This notebook follows a nanobody, a single-domain antibody of 114 residues, modelled against the target, methyltransferase type 12 from Cyanophyceae. Enzymes of this kind transfer methyl groups. Structures and outcomes alike were computed, not measured: every effect on binding was read from how a structure prediction model judged the interface.

Target sequence: MLEANGLASWFKEEQQKTENWYLASSNPYQQSGWGSTPARWRCVREVILTAVNKNGSFLDVGCANGLLLESLIQWASEQKIQLIPYGIDISSRLIELACQRLPDFTNNFAIANALYWRSTTQYDFIHTLLEYVPSQLHSDYIQQLFNTVKQGGRLIISSYSNRSRQQQTFDVVQYLKQLGYPVAGNASTQEEDGWILTRVAWIEKR

Starting design: QVQLQESGGGLVQAGGSLRLSCAASGSVTADDIMGWYRQAPGKQREFVAISFLGIRSYAGSVKGRFTISRDNAKNTVYLQMNSLEPEDTAVYYCNVITERGSYWGQGTQVTVSA

In silico complex, binder last:
């Protein structure tokens, strides 16, 4: 485990970078970490719903401006699945935007560091990306979130690429298997030439 | 309004192939999202594949075995299913997402025998 001083500095620096990126524009797709059209946004992110197999609560850990949560709720409802959104993010500014976006669910959002946040509530679905915490803490992070999943629920882990920076997705399926988790499923989105835009994997709590 | 008609289902032995087709009529354009879902008995409907322009998404259980393709001149989406396994047995549904809403076909049965 990192020393508390070095870990706090790491999160402070990452928070500042994230806020600078997300808040540089009024475009909600940039604020969510993706500067693309609504149609492309859907094709690239709807793949996350492959893990969603029932009505239930959906916690997005690192929810930013809430665009992904709003989108998943809407897309799920088109498939007659009702999701109740919950979100946490370290940035108070982004949580404020998420509450404005989803005003009926203001009490379901919290300002928190994902690594230290603990909930008395368990969730049917928890979604996150591993990049929100330092890489040496990924195994502990996964276990902490999995403990917060309801029986019969799922921990969903995504990895997004950044093609302009030649940053391919992280192989979440392989990583979870290496840690000893039985991967319940996965899905991906790719461009015509095989570049992977999104990988999603999930583990199920029995 | 959009109407969808699936075809190409049937009975096939494990290891075999099938090609599903879905013809869309009504207000469907090249910019609409088209895809395939499936539902096995006693299970929820699950995602199989989506096509939007040059972008394609697949469930991991079918990636590498199934290929989605699209003929915009005919408003038709296809699912080429190779290396079929008994676990692929399901009713396969075509889906089209437009600005007006999401539309579903009536489904076509695929049965894969051991």

Residues are numbered sequentially along each chain, not by an antibody scheme. The starting nanobody sat mainly on its second binding loop, CDR2. There G54, R56 and Y58, with G60 in the framework just after, formed backbone-to-backbone hydrogen bonds with the target's E192, Q190, S188 and N186, in that order. The side chain of S57 hydrogen-bonded to the target's T189, and framework residue K63 reached the target's S188 and Q190.

Beside this polar edge lay a more hydrophobic patch. F52 and I55 in CDR2 and I33 in CDR1 rested against a target helix around A39, R40, R42 and C43, and I55 also met the target's L197. Framework residues Y37 and F47 touched the target's Q79 and T50, while I97 in CDR3 lay against the target's R42.

The first round made one change in CDR2, F52Y. It outperformed the starting design in silico and became the running best. F52 had been in contact with the target's A39, R40 and C43, and Y52 kept all three. Tyrosine keeps the aromatic ring and adds a polar hydroxyl, which may suit a surface that mixes small residues with a charged arginine, though the contacts themselves show no difference.

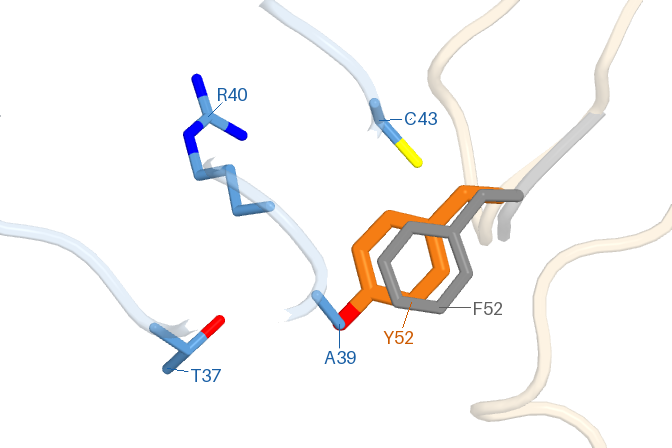
Close-up of F52Y with the target's T37, A39, R40 and C43; the old side chain is gray, the new one orange and the target's residues blue. These views use one predicted model apiece and draw its polar contacts as dashes; a bond that most other predictions lack is treated as absent in the text.

The second round paired two CDR2 changes, I55L and S57W. The pair underperformed the running best by a wide margin in silico, so it was dropped. I55 had touched the target's R40 and L197, while S57 had hydrogen-bonded to T189 and to the backbone of C43. With both changes, the model could not place either side chain with confidence. Tryptophan is far bulkier than serine and may have been too large for the site, but the pair does not separate its effect from that of leucine.

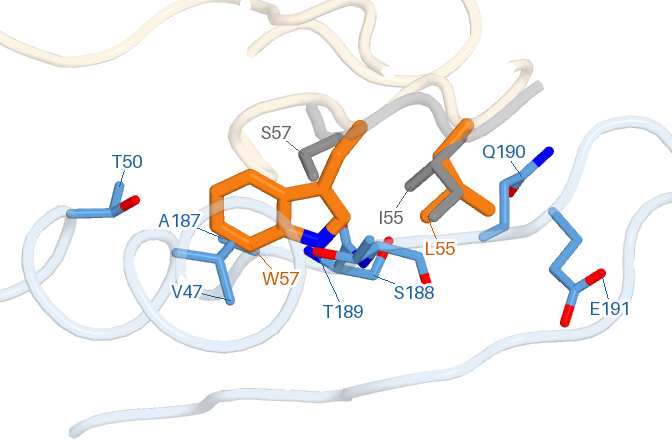
Close-up of I55L and S57W, laid onto the earlier design's pose, with the target's V47, T50, A187, S188, T189, Q190 and E191.

The third round combined D32S in CDR1 with G54R in CDR2. This was a predicted gain, and both changes were carried forward. Neither D32 nor S32 had a steady contact with the target. At position 54 the backbone hydrogen bond to the target's E192 stayed, and the new arginine side chain added contact and a salt bridge with that same residue. R56 also came to rest against E192. Positive charge facing a glutamate is a likely reason for the gain, although D32S was never tested apart from it.

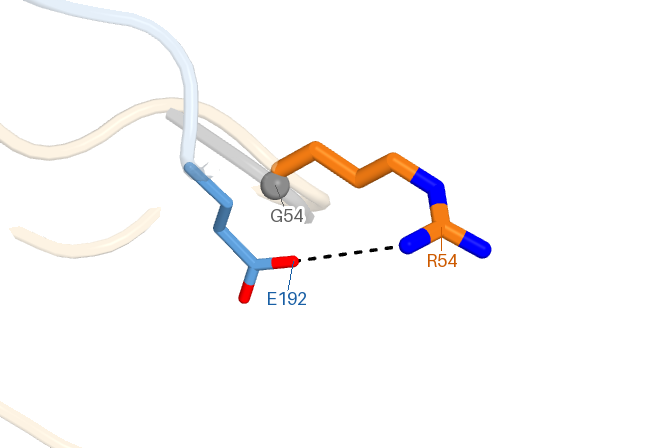
Close-up of G54R with the target's E192.

Round four brought R54K and S57P, both in CDR2. Together they gave a large predicted loss, and the running best stood. R54 had held E192 through its backbone bond and salt bridge, and S57 had bonded to T189; neither replacement was placed confidently. Lysine keeps the positive charge, so proline, which is rigid and cannot offer serine's hydroxyl, is the more natural suspect. The pair alone cannot prove it.

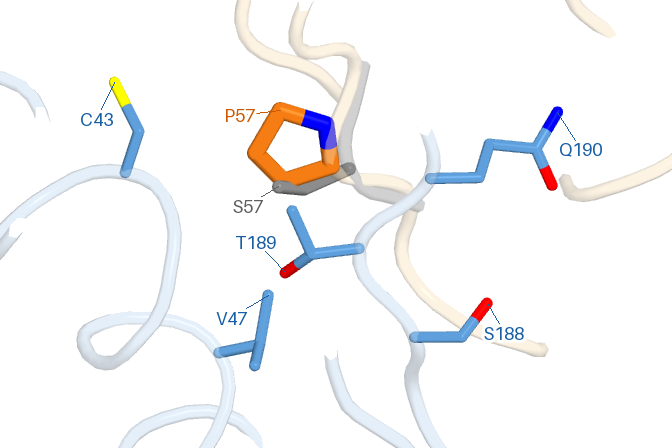
Close-up of S57P with the target's C43, V47, S188, T189 and Q190.

In round five the same two positions became R54N and S57F. Again the variant fell far short of the running best in silico and was set aside. The starting contacts were those of the previous round, and again the model settled on no reliable position for either new residue. Asparagine gives up the charge that faced E192, and phenylalanine puts a large ring where a small polar side chain had been. Either could have hurt, and the result does not say which did.

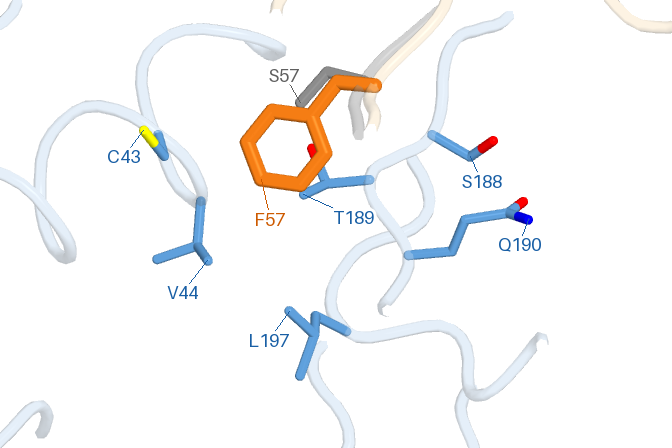
Close-up of S57F, laid onto the earlier design's pose, with the target's C43, V44, S188, T189, Q190 and L197.

Round six joined I33Y in CDR1 to Y58W in CDR2. In silico the double change did far worse than the running best, which was kept. Here the new contacts were modelled clearly. Y33 still touched the target's R42 and C43 and gained a hydrogen bond to the backbone of C43, but it lost the contact I33 had made with A39. W58 kept the backbone bond to S188 and added contact with Q190, and I55 now touched C43. On balance these contacts do not explain so large a loss.

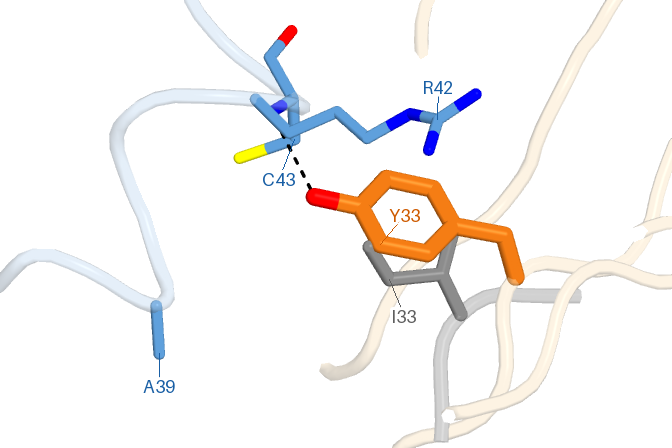
Close-up of I33Y with the target's A39, R42 and C43.

Round seven was a single CDR2 change, R56T. The prediction was a large loss, and the change was not kept. R56 had paired its backbone with that of the target's Q190 while its side chain formed a salt bridge with E192. T56 had no confidently modelled contacts. Threonine is shorter and uncharged, so it cannot replace that salt bridge; whether this alone accounts for the size of the drop is unclear.

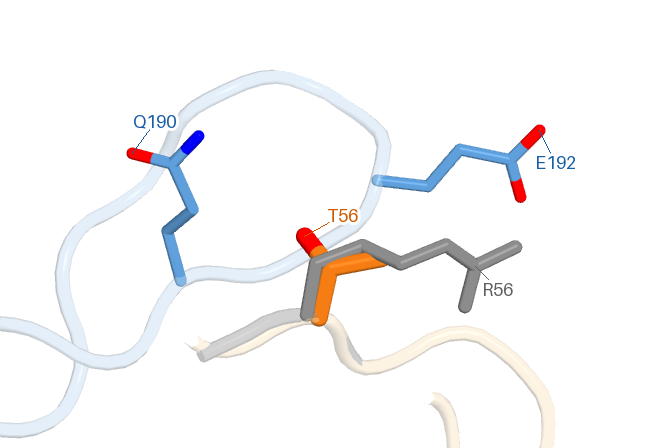
Close-up of R56T with the target's Q190 and E192.

Round eight put I33V in CDR1 together with L53F in CDR2. The running best outperformed this pair by far in silico and stayed in place. I33 had rested on the target's A39, R42 and C43, whereas L53 had only grazed E192. Neither V33 nor F53 was placed with confidence. Since I33 had much more to lose, the shorter valine is a reasonable suspect, but the pair leaves the matter open.

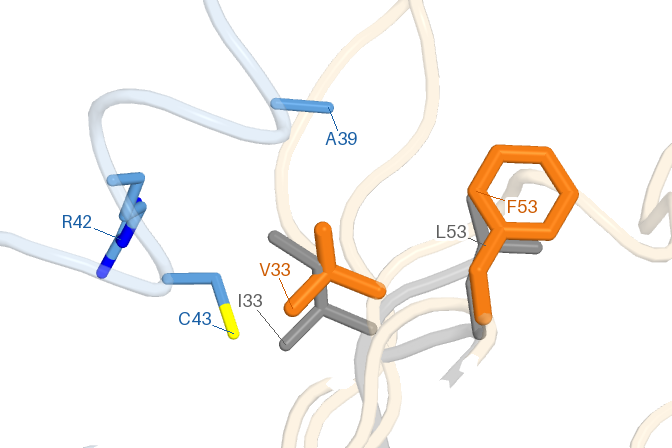
Close-up of I33V and L53F with the target's A39, R42 and C43.

Round nine tested I33V by itself. It too was far worse than the running best in silico, and I33 was retained. The contacts at stake were again those with the target's A39, R42 and C43, and V33 had no reliable placement. So this change is enough to cause a large predicted loss without L53F. Valine is as greasy as isoleucine but smaller, which suggests that the patch needs the fuller side chain.

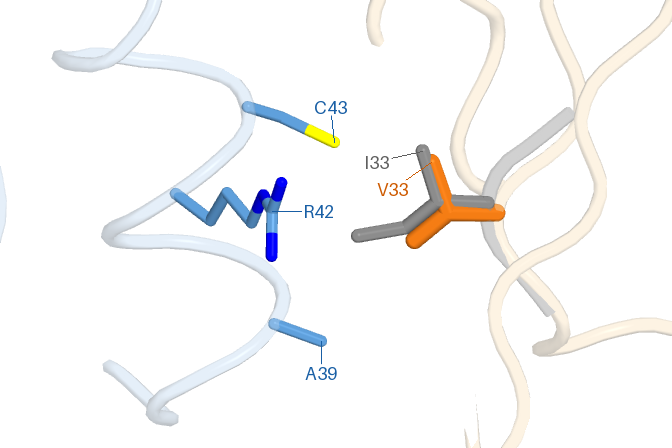
Close-up of I33V with the target's A39, R42 and C43.

Round ten trimmed two side chains, with S57A in CDR2 and I97V in CDR3. The result was a predicted gain, and the pair joined the running best. A57 gave up serine's hydrogen bond to the target's T189 but still touched that residue, and V97 still lay against R42. Nearby, F47 gained contact with the target's V47 and I55 with C43, while I33 lost its contact with C43. Smaller side chains may have let the neighbors settle better, though the two changes cannot be credited separately.

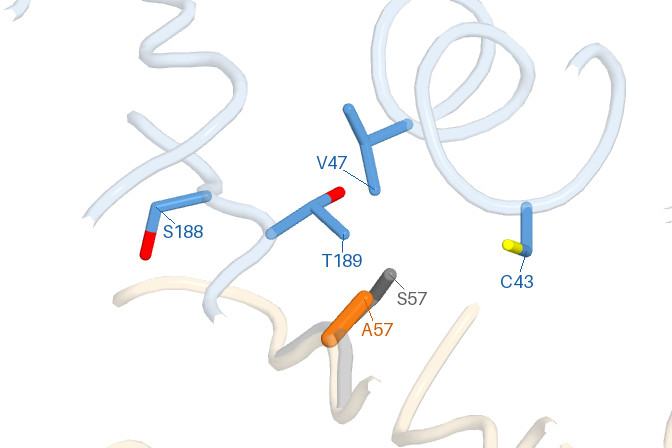
Close-up of S57A with the target's C43, V47, S188 and T189.

Round eleven set R56Q in CDR2 beside S102N in CDR3. Measured against the new running best, the combination was a large predicted loss and went no further. R56 had its backbone bond to Q190 and its salt bridge with E192, while S102 had made only marginal contact with the target's R42 and E78. Neither new residue was modelled with confidence. Glutamine is polar but uncharged, so the salt bridge could not survive, yet S102N may have done as much harm or more.

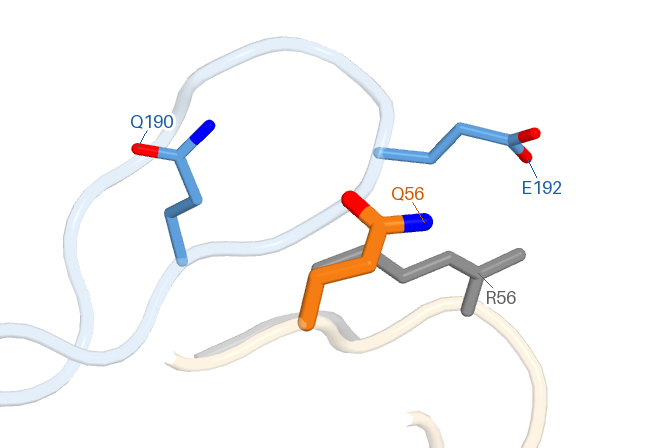
Close-up of R56Q with the target's Q190 and E192.

Round twelve returned to R56T, now on the background carrying A57 and V97. This time it performed about the same as the running best in silico, and R56 was kept. T56 held the backbone bond to the target's Q190 but lost the side chain's contact and salt bridge with E192. W104 in CDR3 gained contact with the target's Q79, which may have offset part of that. The salt bridge therefore looks dispensable on this background, unlike in round seven, and the contacts do not show why the two backgrounds differ.

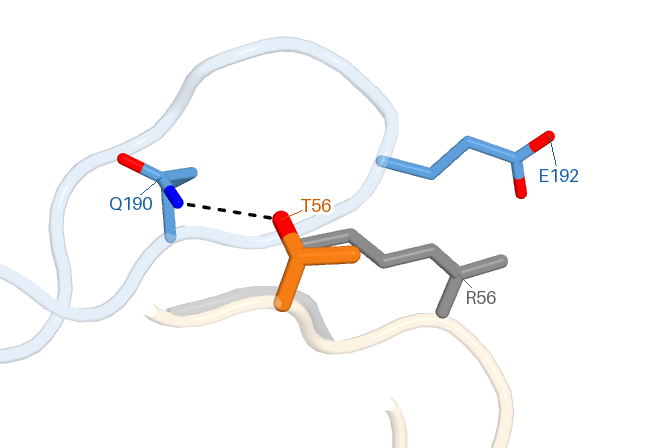
Close-up of R56T on the later background with the target's Q190 and E192.

Round thirteen changed A30 in CDR1 to glutamate, A30E. There was no clear predicted gain or loss, so the running best stood. Neither side chain had a steady contact with the target. A residue that stays clear of the interface would be expected to matter little, even when it acquires a charge.

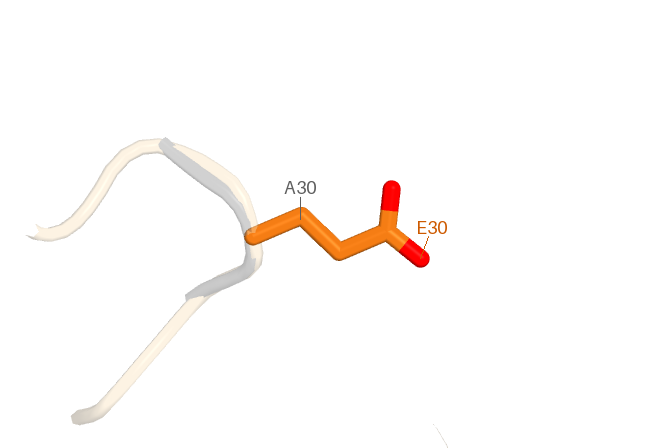
Close-up of A30E, where no target residue is close enough to be drawn.

Round fourteen changed CDR2 once more, with A57V alone. It underperformed badly in silico, and A57 stayed. The alanine had rested on the target's T189; the valine had no confident placement. Valine adds only a little hydrophobic bulk, so the likely reading is that space here is tight.

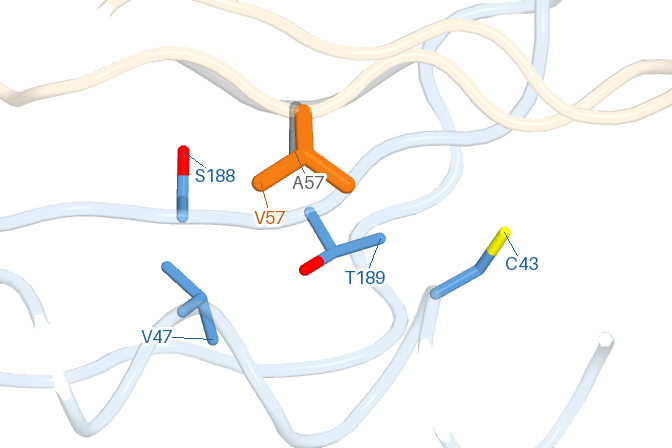
Close-up of A57V with the target's C43, V47, S188 and T189.

Round fifteen replaced both CDR2 arginines, with R54K and R56Q. The variant matched the running best in silico, and neither change was adopted. K54 kept the backbone bond and side-chain contact that R54 had with the target's E192. Q56 kept its backbone bond to Q190 but lost the salt bridge with E192. Lysine's matching charge may explain why position 54 tolerated the swap. The result also shows that R56Q need not be harmful, which shifts some suspicion for round eleven onto S102N.

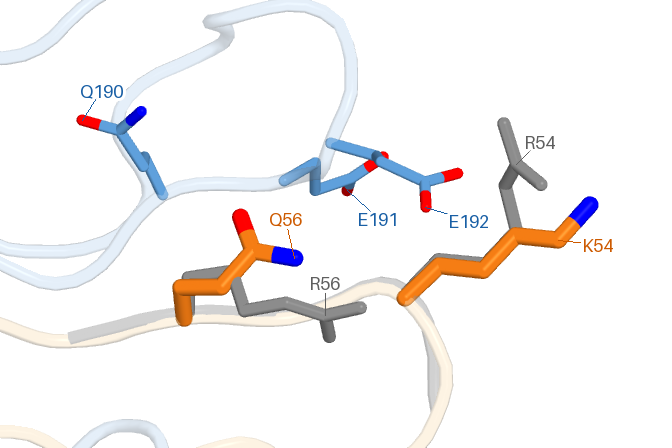
Close-up of R54K and R56Q with the target's Q190, E191 and E192.

Round sixteen coupled Y58T in CDR2 with V97Y in CDR3. It was a large predicted loss, and the running best was unchanged. T58 preserved the backbone bond to the target's S188, and Y97 still touched R42. Elsewhere, framework residue Q44 gained contact with the target's I81, and K63 lost its hydrogen bond to Q190. That lost bond may have contributed, but it hardly accounts for the whole drop.

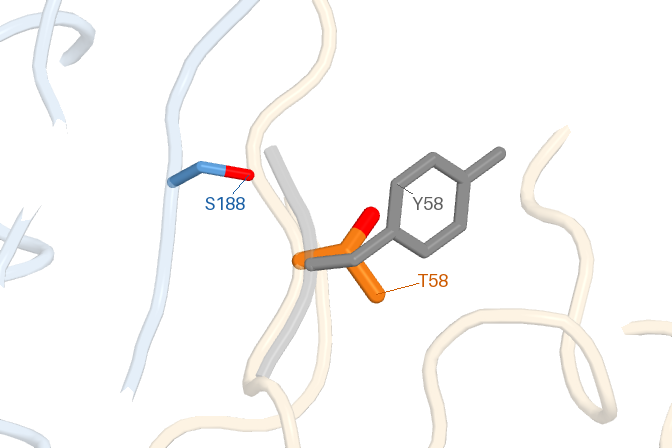
Close-up of Y58T with the target's S188.

The overall best was thus the design from round ten, carrying D32S, F52Y, G54R, S57A and I97V. It outperformed the starting design by a wide margin in silico, with a confidently modelled interface.

Final design: QVQLQESGGGLVQAGGSLRLSCAASGSVTADSIMGWYRQAPGKQREFVAISYLRIRAYAGSVKGRFTISRDNAKNTVYLQMNSLEPEDTAVYYCNVVTERGSYWGQGTQVTVSA

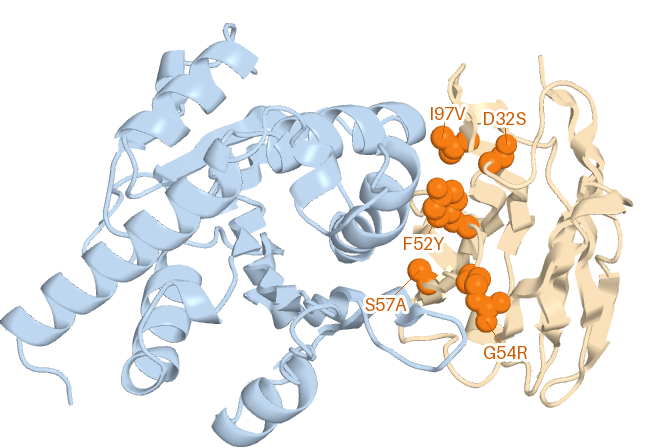
The whole final complex, with the target pale blue, the binder pale orange and the side chains that differ from the start shown as orange spheres.

What this target wants, as far as the predictions go, is a CDR2 that lines its backbone up with the target's 186 to 192 stretch and keeps a small residue at position 57. Serine and alanine both worked there; valine alone did not, and the tryptophan, proline and phenylalanine variants all failed in company with other changes. Position 33 favors isoleucine against the helix around A39 and R42: valine failed by itself, and tyrosine failed alongside Y58W. At position 52, an aromatic side chain with a hydroxyl was preferred to a plain ring.

Near the target's E192, the predictions favor a positive charge at position 54, where arginine arrived with a gain and lysine was later tolerated. At 56, arginine is a sound default, but its charge is not strictly needed once A57 and V97 are present. Position 97 accepts a modest hydrophobic side chain against the target's R42. Tyrosine there, and either replacement tried at Y58, appeared only in losing pairs, so caution is wiser than a firm rule. Above all, the predictions advise against adding bulk at 57 or trimming I33.